# Point mutations in a helical minibinder against GroES

The target was the co-chaperonin GroES, the partner of GroEL in assisted protein folding. The site on it was a stretch of strands and loops with a largely polar surface, bearing a prominent tyrosine and several lysines.

Target sequence: MSDQATTLKIKPLGDRILVKREEEASTARGGIILPDTAKKKQDRAEVLALGTGKKDDKGQQLPFEVQVGNIVLIDKYSGQELTVEGEEYVIVQMSEVIAVLQ

Starting 65-residue binder: SLEAELEALEAEHEYLNEQIIRALFAGDEAEVERLEVMFKEVNRRIHAVEDKIEAEEAAEKKANQ

Backbone model:
């Protein structure tokens, strides 16, 4: 039961993906003085689910450029935030993914 | 003030987020597209206001040294 308590019930539609943002505590890296928290404009997030996909004009499935488990970089204000059973998730479009981190 | 403008924009962002989610679950793709245009514009304006606040804070910090 507890291993099922956070089972995702959300299947994104189209080219959307479901992600979960990492906590903010790790924003200051490299030892330089960064501007305050208002200056962080991107978040790291883990891909939890891929959407149903999109097809091109010829009916071919467009592939997703990410996989479940990838860490991606997204704009702080991108996507639609959802809360499910006390956990926050974000639905973003593939076009809103800035980068895939290894 | 810039901070009041940001607060208002963030409230609009939250409102549009809720409306887009409702339109998504309703399967109303035309409404999603319409709302997404507004949402992206609000995001652009938030970034513009945040840049101005950051510049003001940098100028104040320099003036106080």
């Amino acid at each position: 039961m507890s291993d099922q308590a956070t089972t995702l019930k959300i299947k994104p539609l189209g080219d959307r993906i479901l992600v979960k943002r990492e906590e903010e505590a790790s924003t200051a890296r490299g030892g330089i003085i960064l501007p305050d928290t208002a200056k962080k404009k991107q978040d790291r997030a883990e891909v939890l689910a891929l959407g149903t996909g999109k097809k091109d004009d010829k009916g071919q499935q467009l592939p997703f450029e990410v996989q479940v488990g990838n860490i991606v970089l997204i704009d702080k204000y991108s996507g639609q935030e959802l809360t499910v059973e006390g956990e926050e998730y974000v639905i973003v479009q593939m076009s809103e993914v800035i980068a895939v981190l290894q | 003030s810039l901070e009041a403008e940001l607060e208002a924009l963030e409230a609009e962002h939250e409102y549009l987020n809720e409306q887009i989610i409702r339109a998504l679950f309703a399967g109303d793709e035309a409404e999603v597209e319409r709302l997404e245009v507004m949402f992206k514009e609000v995001n652009r304006r938030i970034h513009a206001v945040e840049d101005k606040i950051e510049a003001e804070e940098a100028a104040e910090k320099k003036a106080n040294q």

The starting design laid two helices across this site. Binder residues E10, H13, N43, I46, H47 and E50 surrounded target Y77, while N17, I20 and I21 of the first helix lay along the target strand from Q80 to L82. On the second helix, E36 reached target R16 and Q93, and an acidic stretch faced target K39 and K41.

All structures and outcomes described here were computed, and none was measured in the laboratory. Each mutant was compared with its parent, meaning the best design at that point, and mutation names always refer to the binder.

## E50S

In the starting design, E50 of the second helix lay against target Y77 and hydrogen-bonded to it. Shortening it to serine left predicted affinity about the same. S50 made no lasting contact and binder H47 lost its packing against Y77, while binder F39 settled against target G79. With so many neighbours around the tyrosine, this glutamate was apparently dispensable.

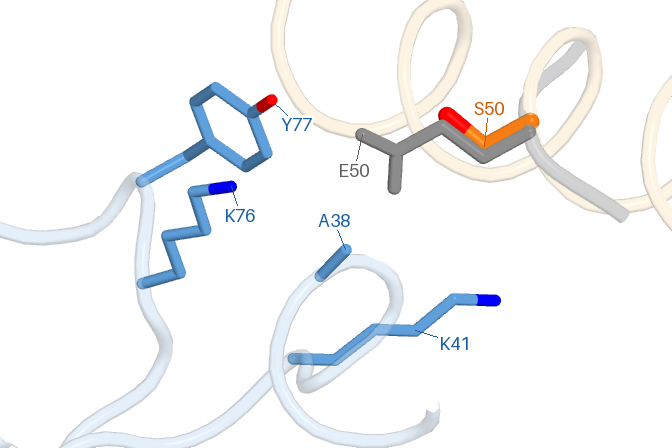
E50S beside target A38, K41, K76 and Y77, with the old side chain in gray, the new one in orange and target residues in blue. Only one of the repeated predictions is pictured each time, with dashes for its possible hydrogen bonds; the text counts only contacts that most of the models share.

## I46M

One turn earlier, I46 also packed against target Y77. With methionine in its place, predicted affinity rose, and the mutant became the parent. M46 still met the tyrosine, and binder H47 gained packing against target D75 and K76, although binder E10 lost its hydrogen bond to Y77 and E36 its salt bridge to target R16. A flexible, unbranched side chain may have fitted the ring better and let the helix sit closer to the loop.

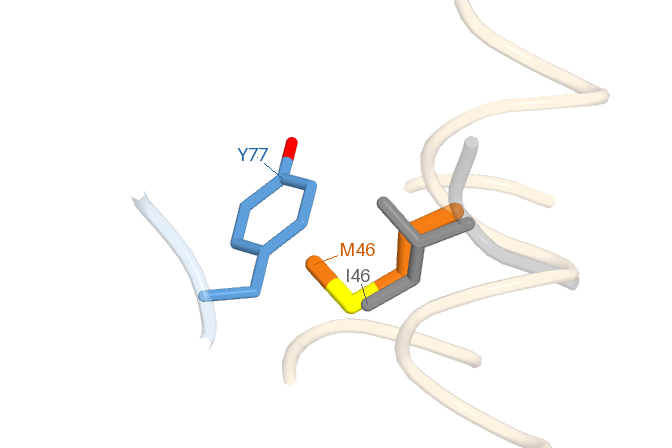
I46M next to target Y77.

## I20H

I20, on the first helix, rested on target Q80. Exchanging it for histidine caused a large fall in predicted affinity. H20 kept the packing and added a hydrogen bond to Q80, and other contacts appeared, including the salt bridge from binder E36 to target R16. Binder H13, however, stopped packing against target Y77. The polar ring probably suited this space poorly and disturbed the seating of the helix.

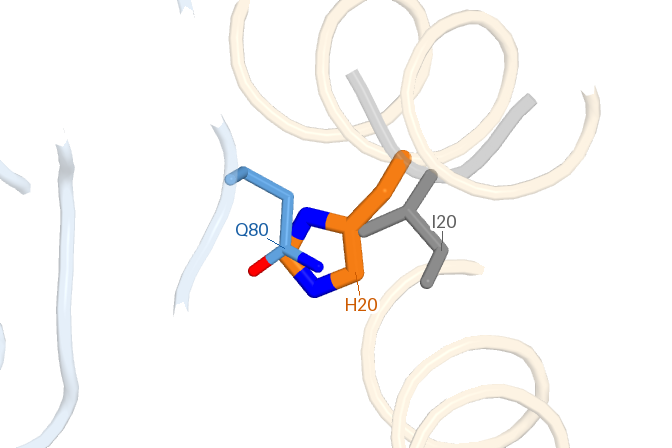
I20H next to target Q80.

## I20Q

The same isoleucine, lying on target Q80, was next replaced by glutamine. Predicted affinity fell, though less than with histidine. Q20 both packed against Q80 and hydrogen-bonded to it, binder N17 gained contact with target E81, and binder E36 came close to the like-charged target E96. Both polar replacements had thus formed a hydrogen bond and still lost ground, suggesting that it did not repay the loss of nonpolar surface.

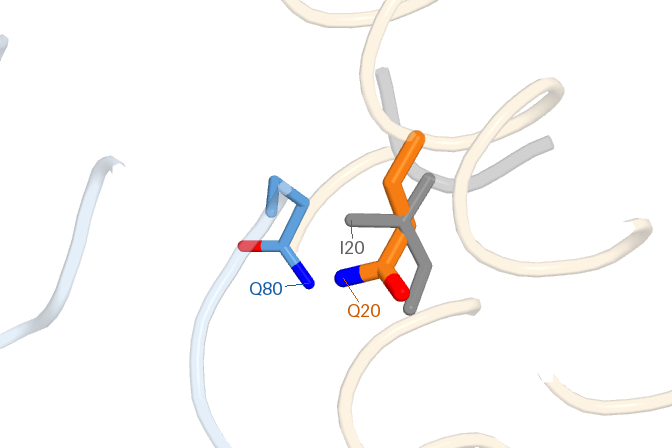
I20Q alongside target Q80.

## E36A

In the parent, E36 of the second helix hydrogen-bonded to target Q93. Cutting it back to alanine lowered predicted affinity. A36 had no persistent contact, and farther along the helix H47 and E54 lost their packing against target K76 and K39, respectively. A long polar side chain here seemed to help hold the helix on the target.

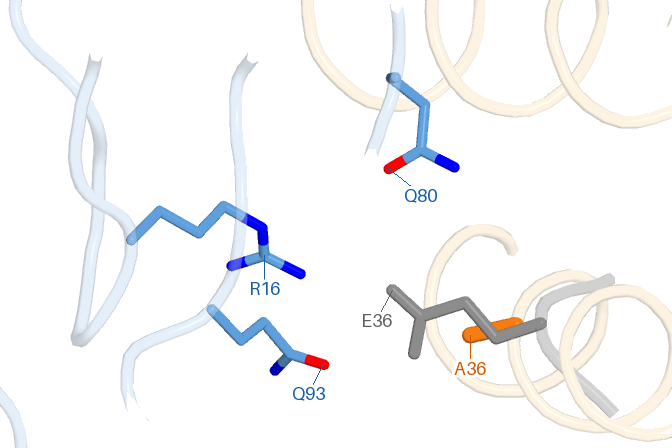
E36A with target R16, Q80 and Q93.

## N43G

N43, midway along the second helix, packed against target Y77 and hydrogen-bonded to its backbone. When glycine replaced it, predicted affinity rose, and I46M/N43G became the parent. G43 only grazed the tyrosine and no new contact appeared, so the contacts did not explain the gain. Glycine usually destabilizes helices, but here it may have relieved crowding or avoided the cost of burying an amide.

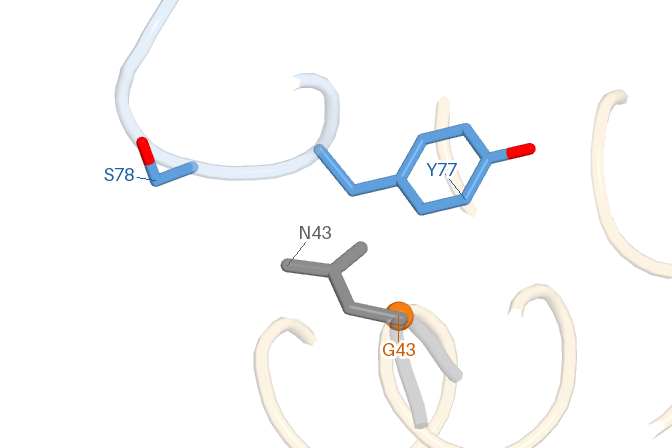
N43G facing target Y77 and S78.

## E54Q

Farther down the second helix, E54 lay against target K39. Converting the acid to its amide made no appreciable difference to predicted affinity. Q54 instead hydrogen-bonded to the backbone of target A38, apparently an even exchange at the edge of the interface.

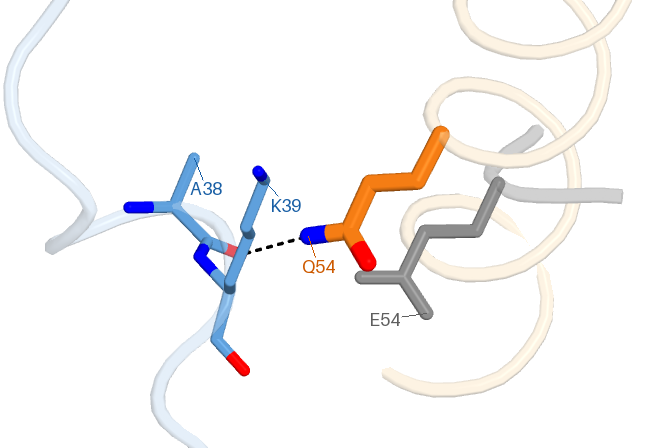
E54Q near target A38 and K39.

## N17S

N17 of the first helix packed against target Q80 and hydrogen-bonded to the backbone of target E81. Predicted affinity fell on its replacement by serine. S17 scarcely reached either residue, and a renewed salt bridge between binder E36 and target R16 did not compensate. An asparagine amide can pair with the exposed backbone of a strand, and serine was probably too short to do so here.

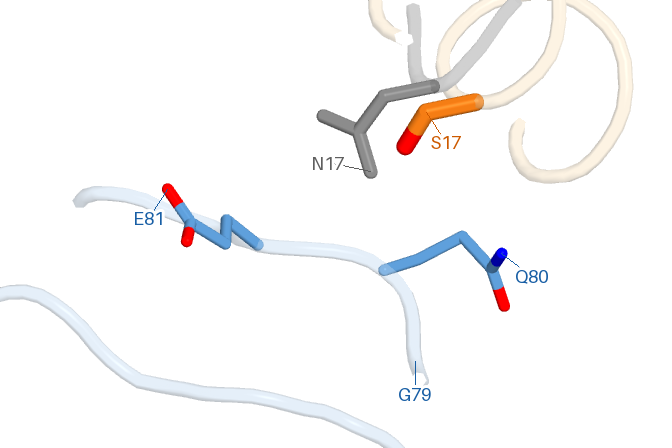
N17S opposite target G79, Q80 and E81.

## A59R

A59, near the end of the second helix, had no regular contact with the target. Arginine at this position left predicted affinity essentially unchanged. Despite its length and charge, R59 found no partner either, and presumably remained in solvent.

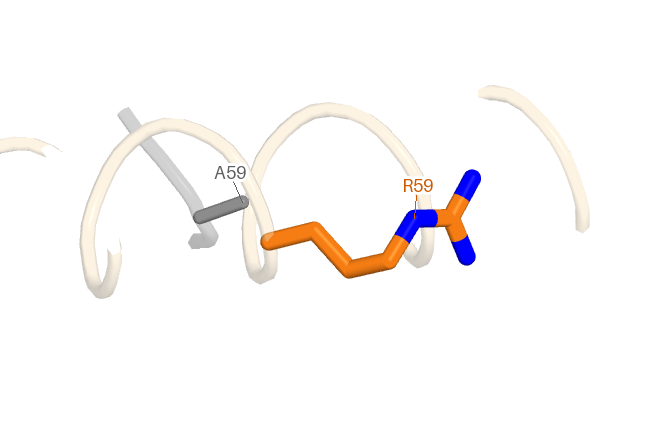
A59R, with no target residue close enough to be drawn.

## E41A

Binder E41 lay midway along the second helix but did not engage the target. Predicted affinity held steady when it became alanine. A41 likewise made no contact, and the lost charge appeared to matter little on this side of the helix.

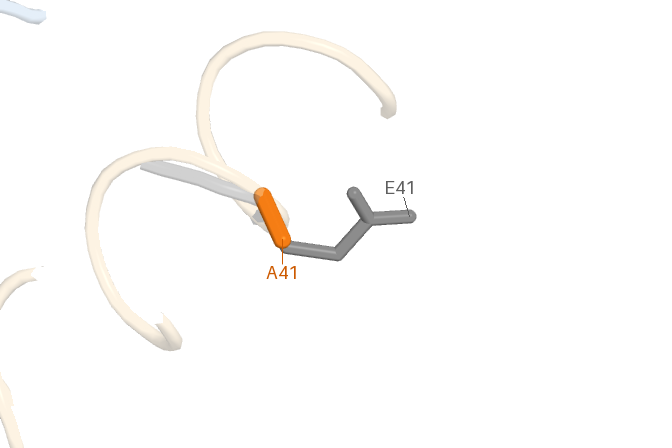
E41A, with no target residue within drawing range.

## E57K

E57 had formed a salt bridge with target K39 in the starting design, but had no stable contact in the current parent. Reversing its charge with lysine neither raised nor lowered predicted affinity to any real degree. K57 was equally unengaged, probably because a side chain this peripheral could turn away from the target lysine.

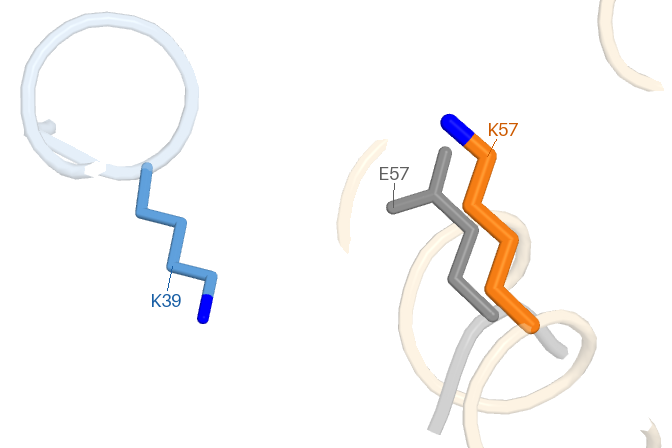
E57K in the vicinity of target K39.

## E3Y

E3, at the start of the first helix, made no sustained contact with the target. With tyrosine there, predicted affinity was much as before. Y3 also stayed clear of GroES, so its ring had no target surface to cover.

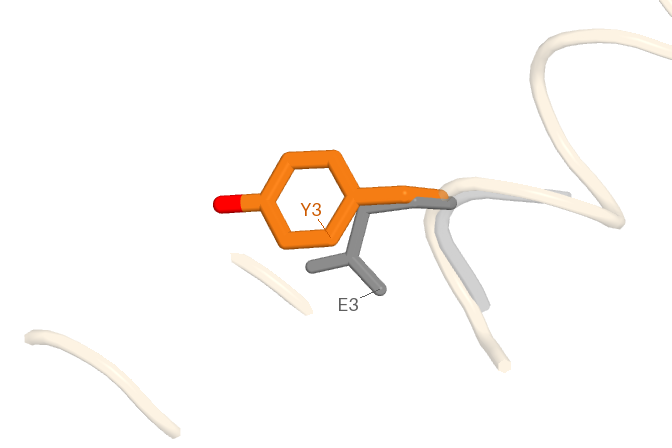
E3Y, with no target residue near enough to show.

## E54D

E54, still resting on target K39, was this time shortened to aspartate. Predicted affinity remained level. D54 kept the packing and formed a salt bridge with K39, but exposed ion pairs often add little because water competes for both charges. Together with E54Q, this suggested a position tolerant of different polar residues.

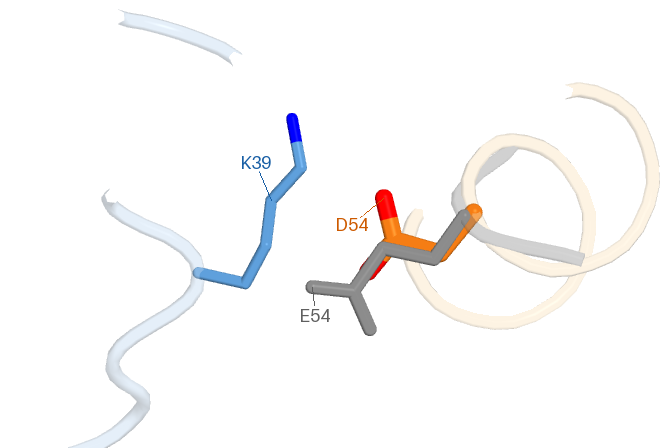
E54D next to target K39.

## F39V

Binder F39, on the second helix, packed against target G79. Its mutation to valine sent predicted affinity sharply down. The mutant could not be placed on the target with confidence, so no new contacts could be assigned. Glycine leaves the backbone open to a flat aromatic ring, and valine probably could not fill that space. The ring may also have supported the packing between the binder's helices.

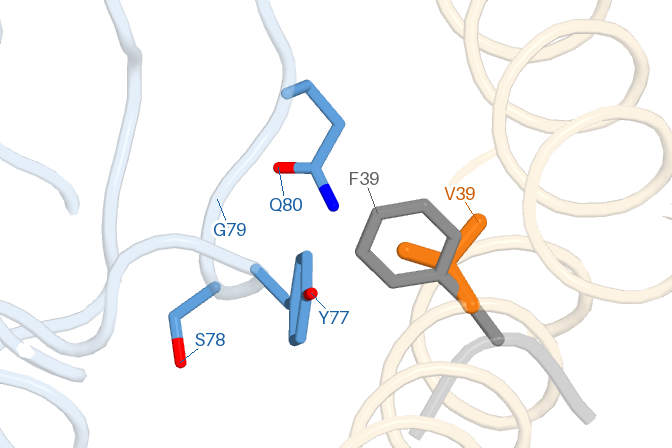
F39V with target Y77, S78, G79 and Q80.

## I21V

I21 of the first helix touched target Q80 and L82. Trimming it to valine had little effect on predicted affinity. V21 retained both contacts, which suggested that a branched nonpolar side chain was sufficient and the extra carbon was not needed.

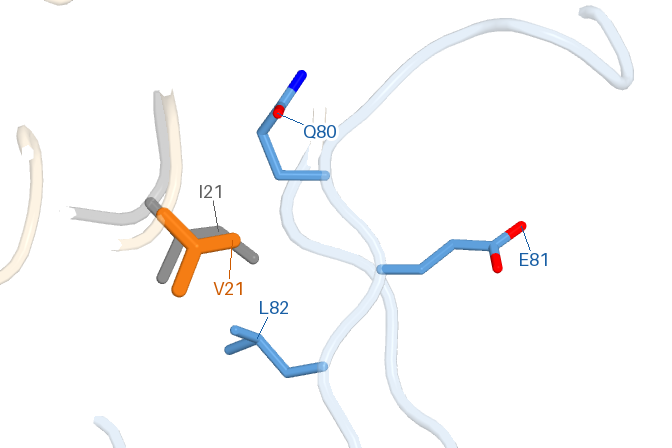
I21V against target Q80, E81 and L82.

## E50H

In the current parent, E50 formed a salt bridge with target K76 as well as packing against Y77 and hydrogen-bonding to it. Histidine in its place brought predicted affinity down. H50 preserved the tyrosine contacts but not the salt bridge, and binder H47 no longer packed against K76. Since serine had been tolerated, albeit in an earlier parent, the cost may have come from fitting a bulky ring beside K76 as well as from losing the charge.

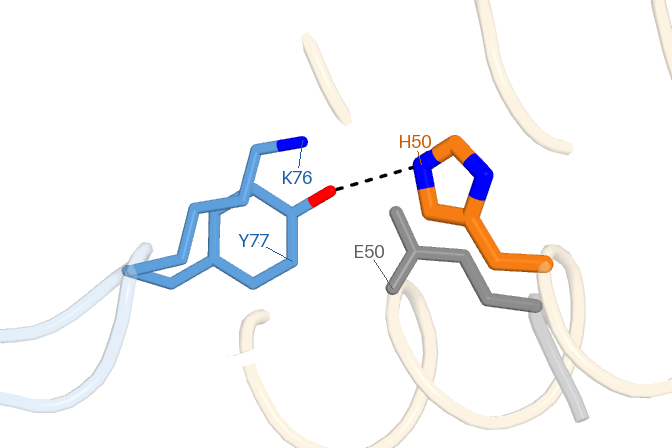
E50H beside target K76 and Y77.

## E36K

Binder E36, hydrogen-bonded to target Q93, was next given the opposite charge with lysine. Predicted affinity rose, and the mutation was carried forward with I46M/N43G. K36 maintained the hydrogen bond to Q93 and added a salt bridge with target E96. Lysine thus kept the reach that alanine had lacked, and its charge probably suited the nearby acid better than glutamate's had.

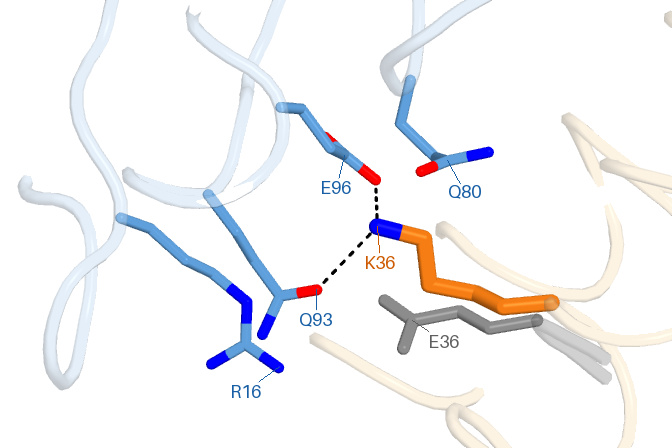
E36K among target R16, Q80, Q93 and E96.

## M46F

M46, packed against target Y77, was changed to phenylalanine. Predicted affinity fell steeply. F46 still met the tyrosine, and binder N17 and F39 gained contacts with target Q80 and S78, respectively. Binder H47, however, lost the packing against target D75 and K76 that had arrived with methionine. The rigid ring probably held the helix away from the loop, making methionine a better fit than either isoleucine or phenylalanine.

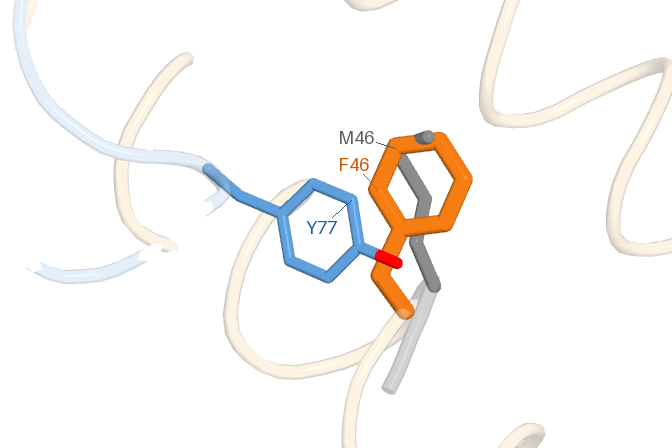
M46F against target Y77.

## I20V

I20, which continued to rest on target Q80, was shortened to valine. Predicted affinity stayed close to that of the parent, which was retained. V20 still packed against Q80, binder N17 hydrogen-bonded to that glutamine, binder F39 touched target S78, and binder K40 paired with target E96, all without net benefit. Set beside histidine and glutamine, valine suggested that compact, nonpolar character mattered more here than exact size.

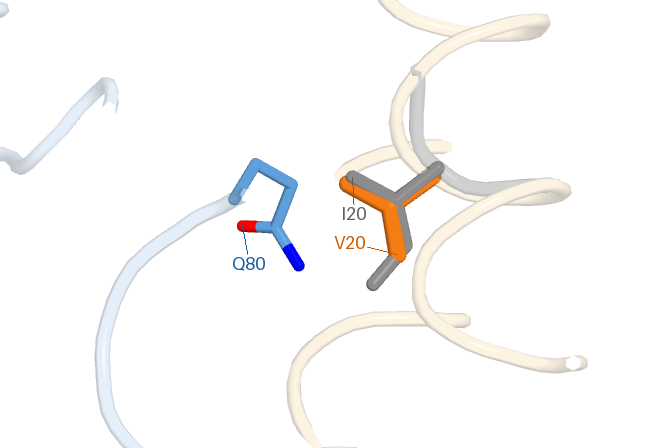
I20V beside target Q80.

## E36K/N43G/I46M

The best design overall was E36K/N43G/I46M, which had a confidently modelled interface and a predicted affinity far above that of the starting design.

Final sequence: SLEAELEALEAEHEYLNEQIIRALFAGDEAEVERLKVMFKEVGRRMHAVEDKIEAEEAAEKKANQ

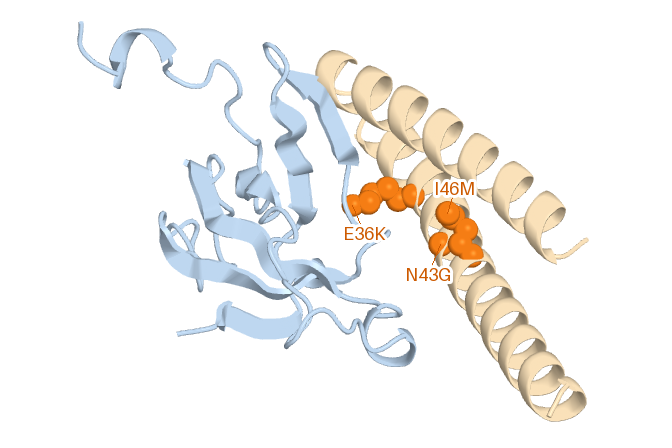
The final complex, with the target in pale blue, the binder in pale orange and the side chains that differ from the start as orange spheres.

## What the predictions favor against GroES

The modelled interface centred on the target segment from D75 to L82. Around target Y77, the predictions favored a flexible methionine at binder position 46 and glycine over asparagine at 43. Binder H13, H47 and E50 completed this cluster, with H47 also reaching target K41, D75 and K76. Binder F39 covered target G79 and Q80. Along the strand, the predictions favored asparagine at 17 to reach the backbone of target E81, and isoleucine or valine at 20 and 21.

Toward the edges, lysine was preferred at binder position 36, where it bridged target Q93 and E96. Binder L24 and E29 met target R16, and D51 paired with target K41, although these residues were never mutated. Binder positions 3, 41, 54, 57 and 59 were indifferent to the substitutions tried.

The changes to avoid were polar residues at binder position 20, bulky rings at 46 or 50, and short side chains at 17, 36 or 39. An added hydrogen bond or salt bridge did not by itself ensure higher predicted affinity, and the largest predicted losses followed changes in the size or polarity of the nonpolar side chains lying on target Y77, G79 and Q80.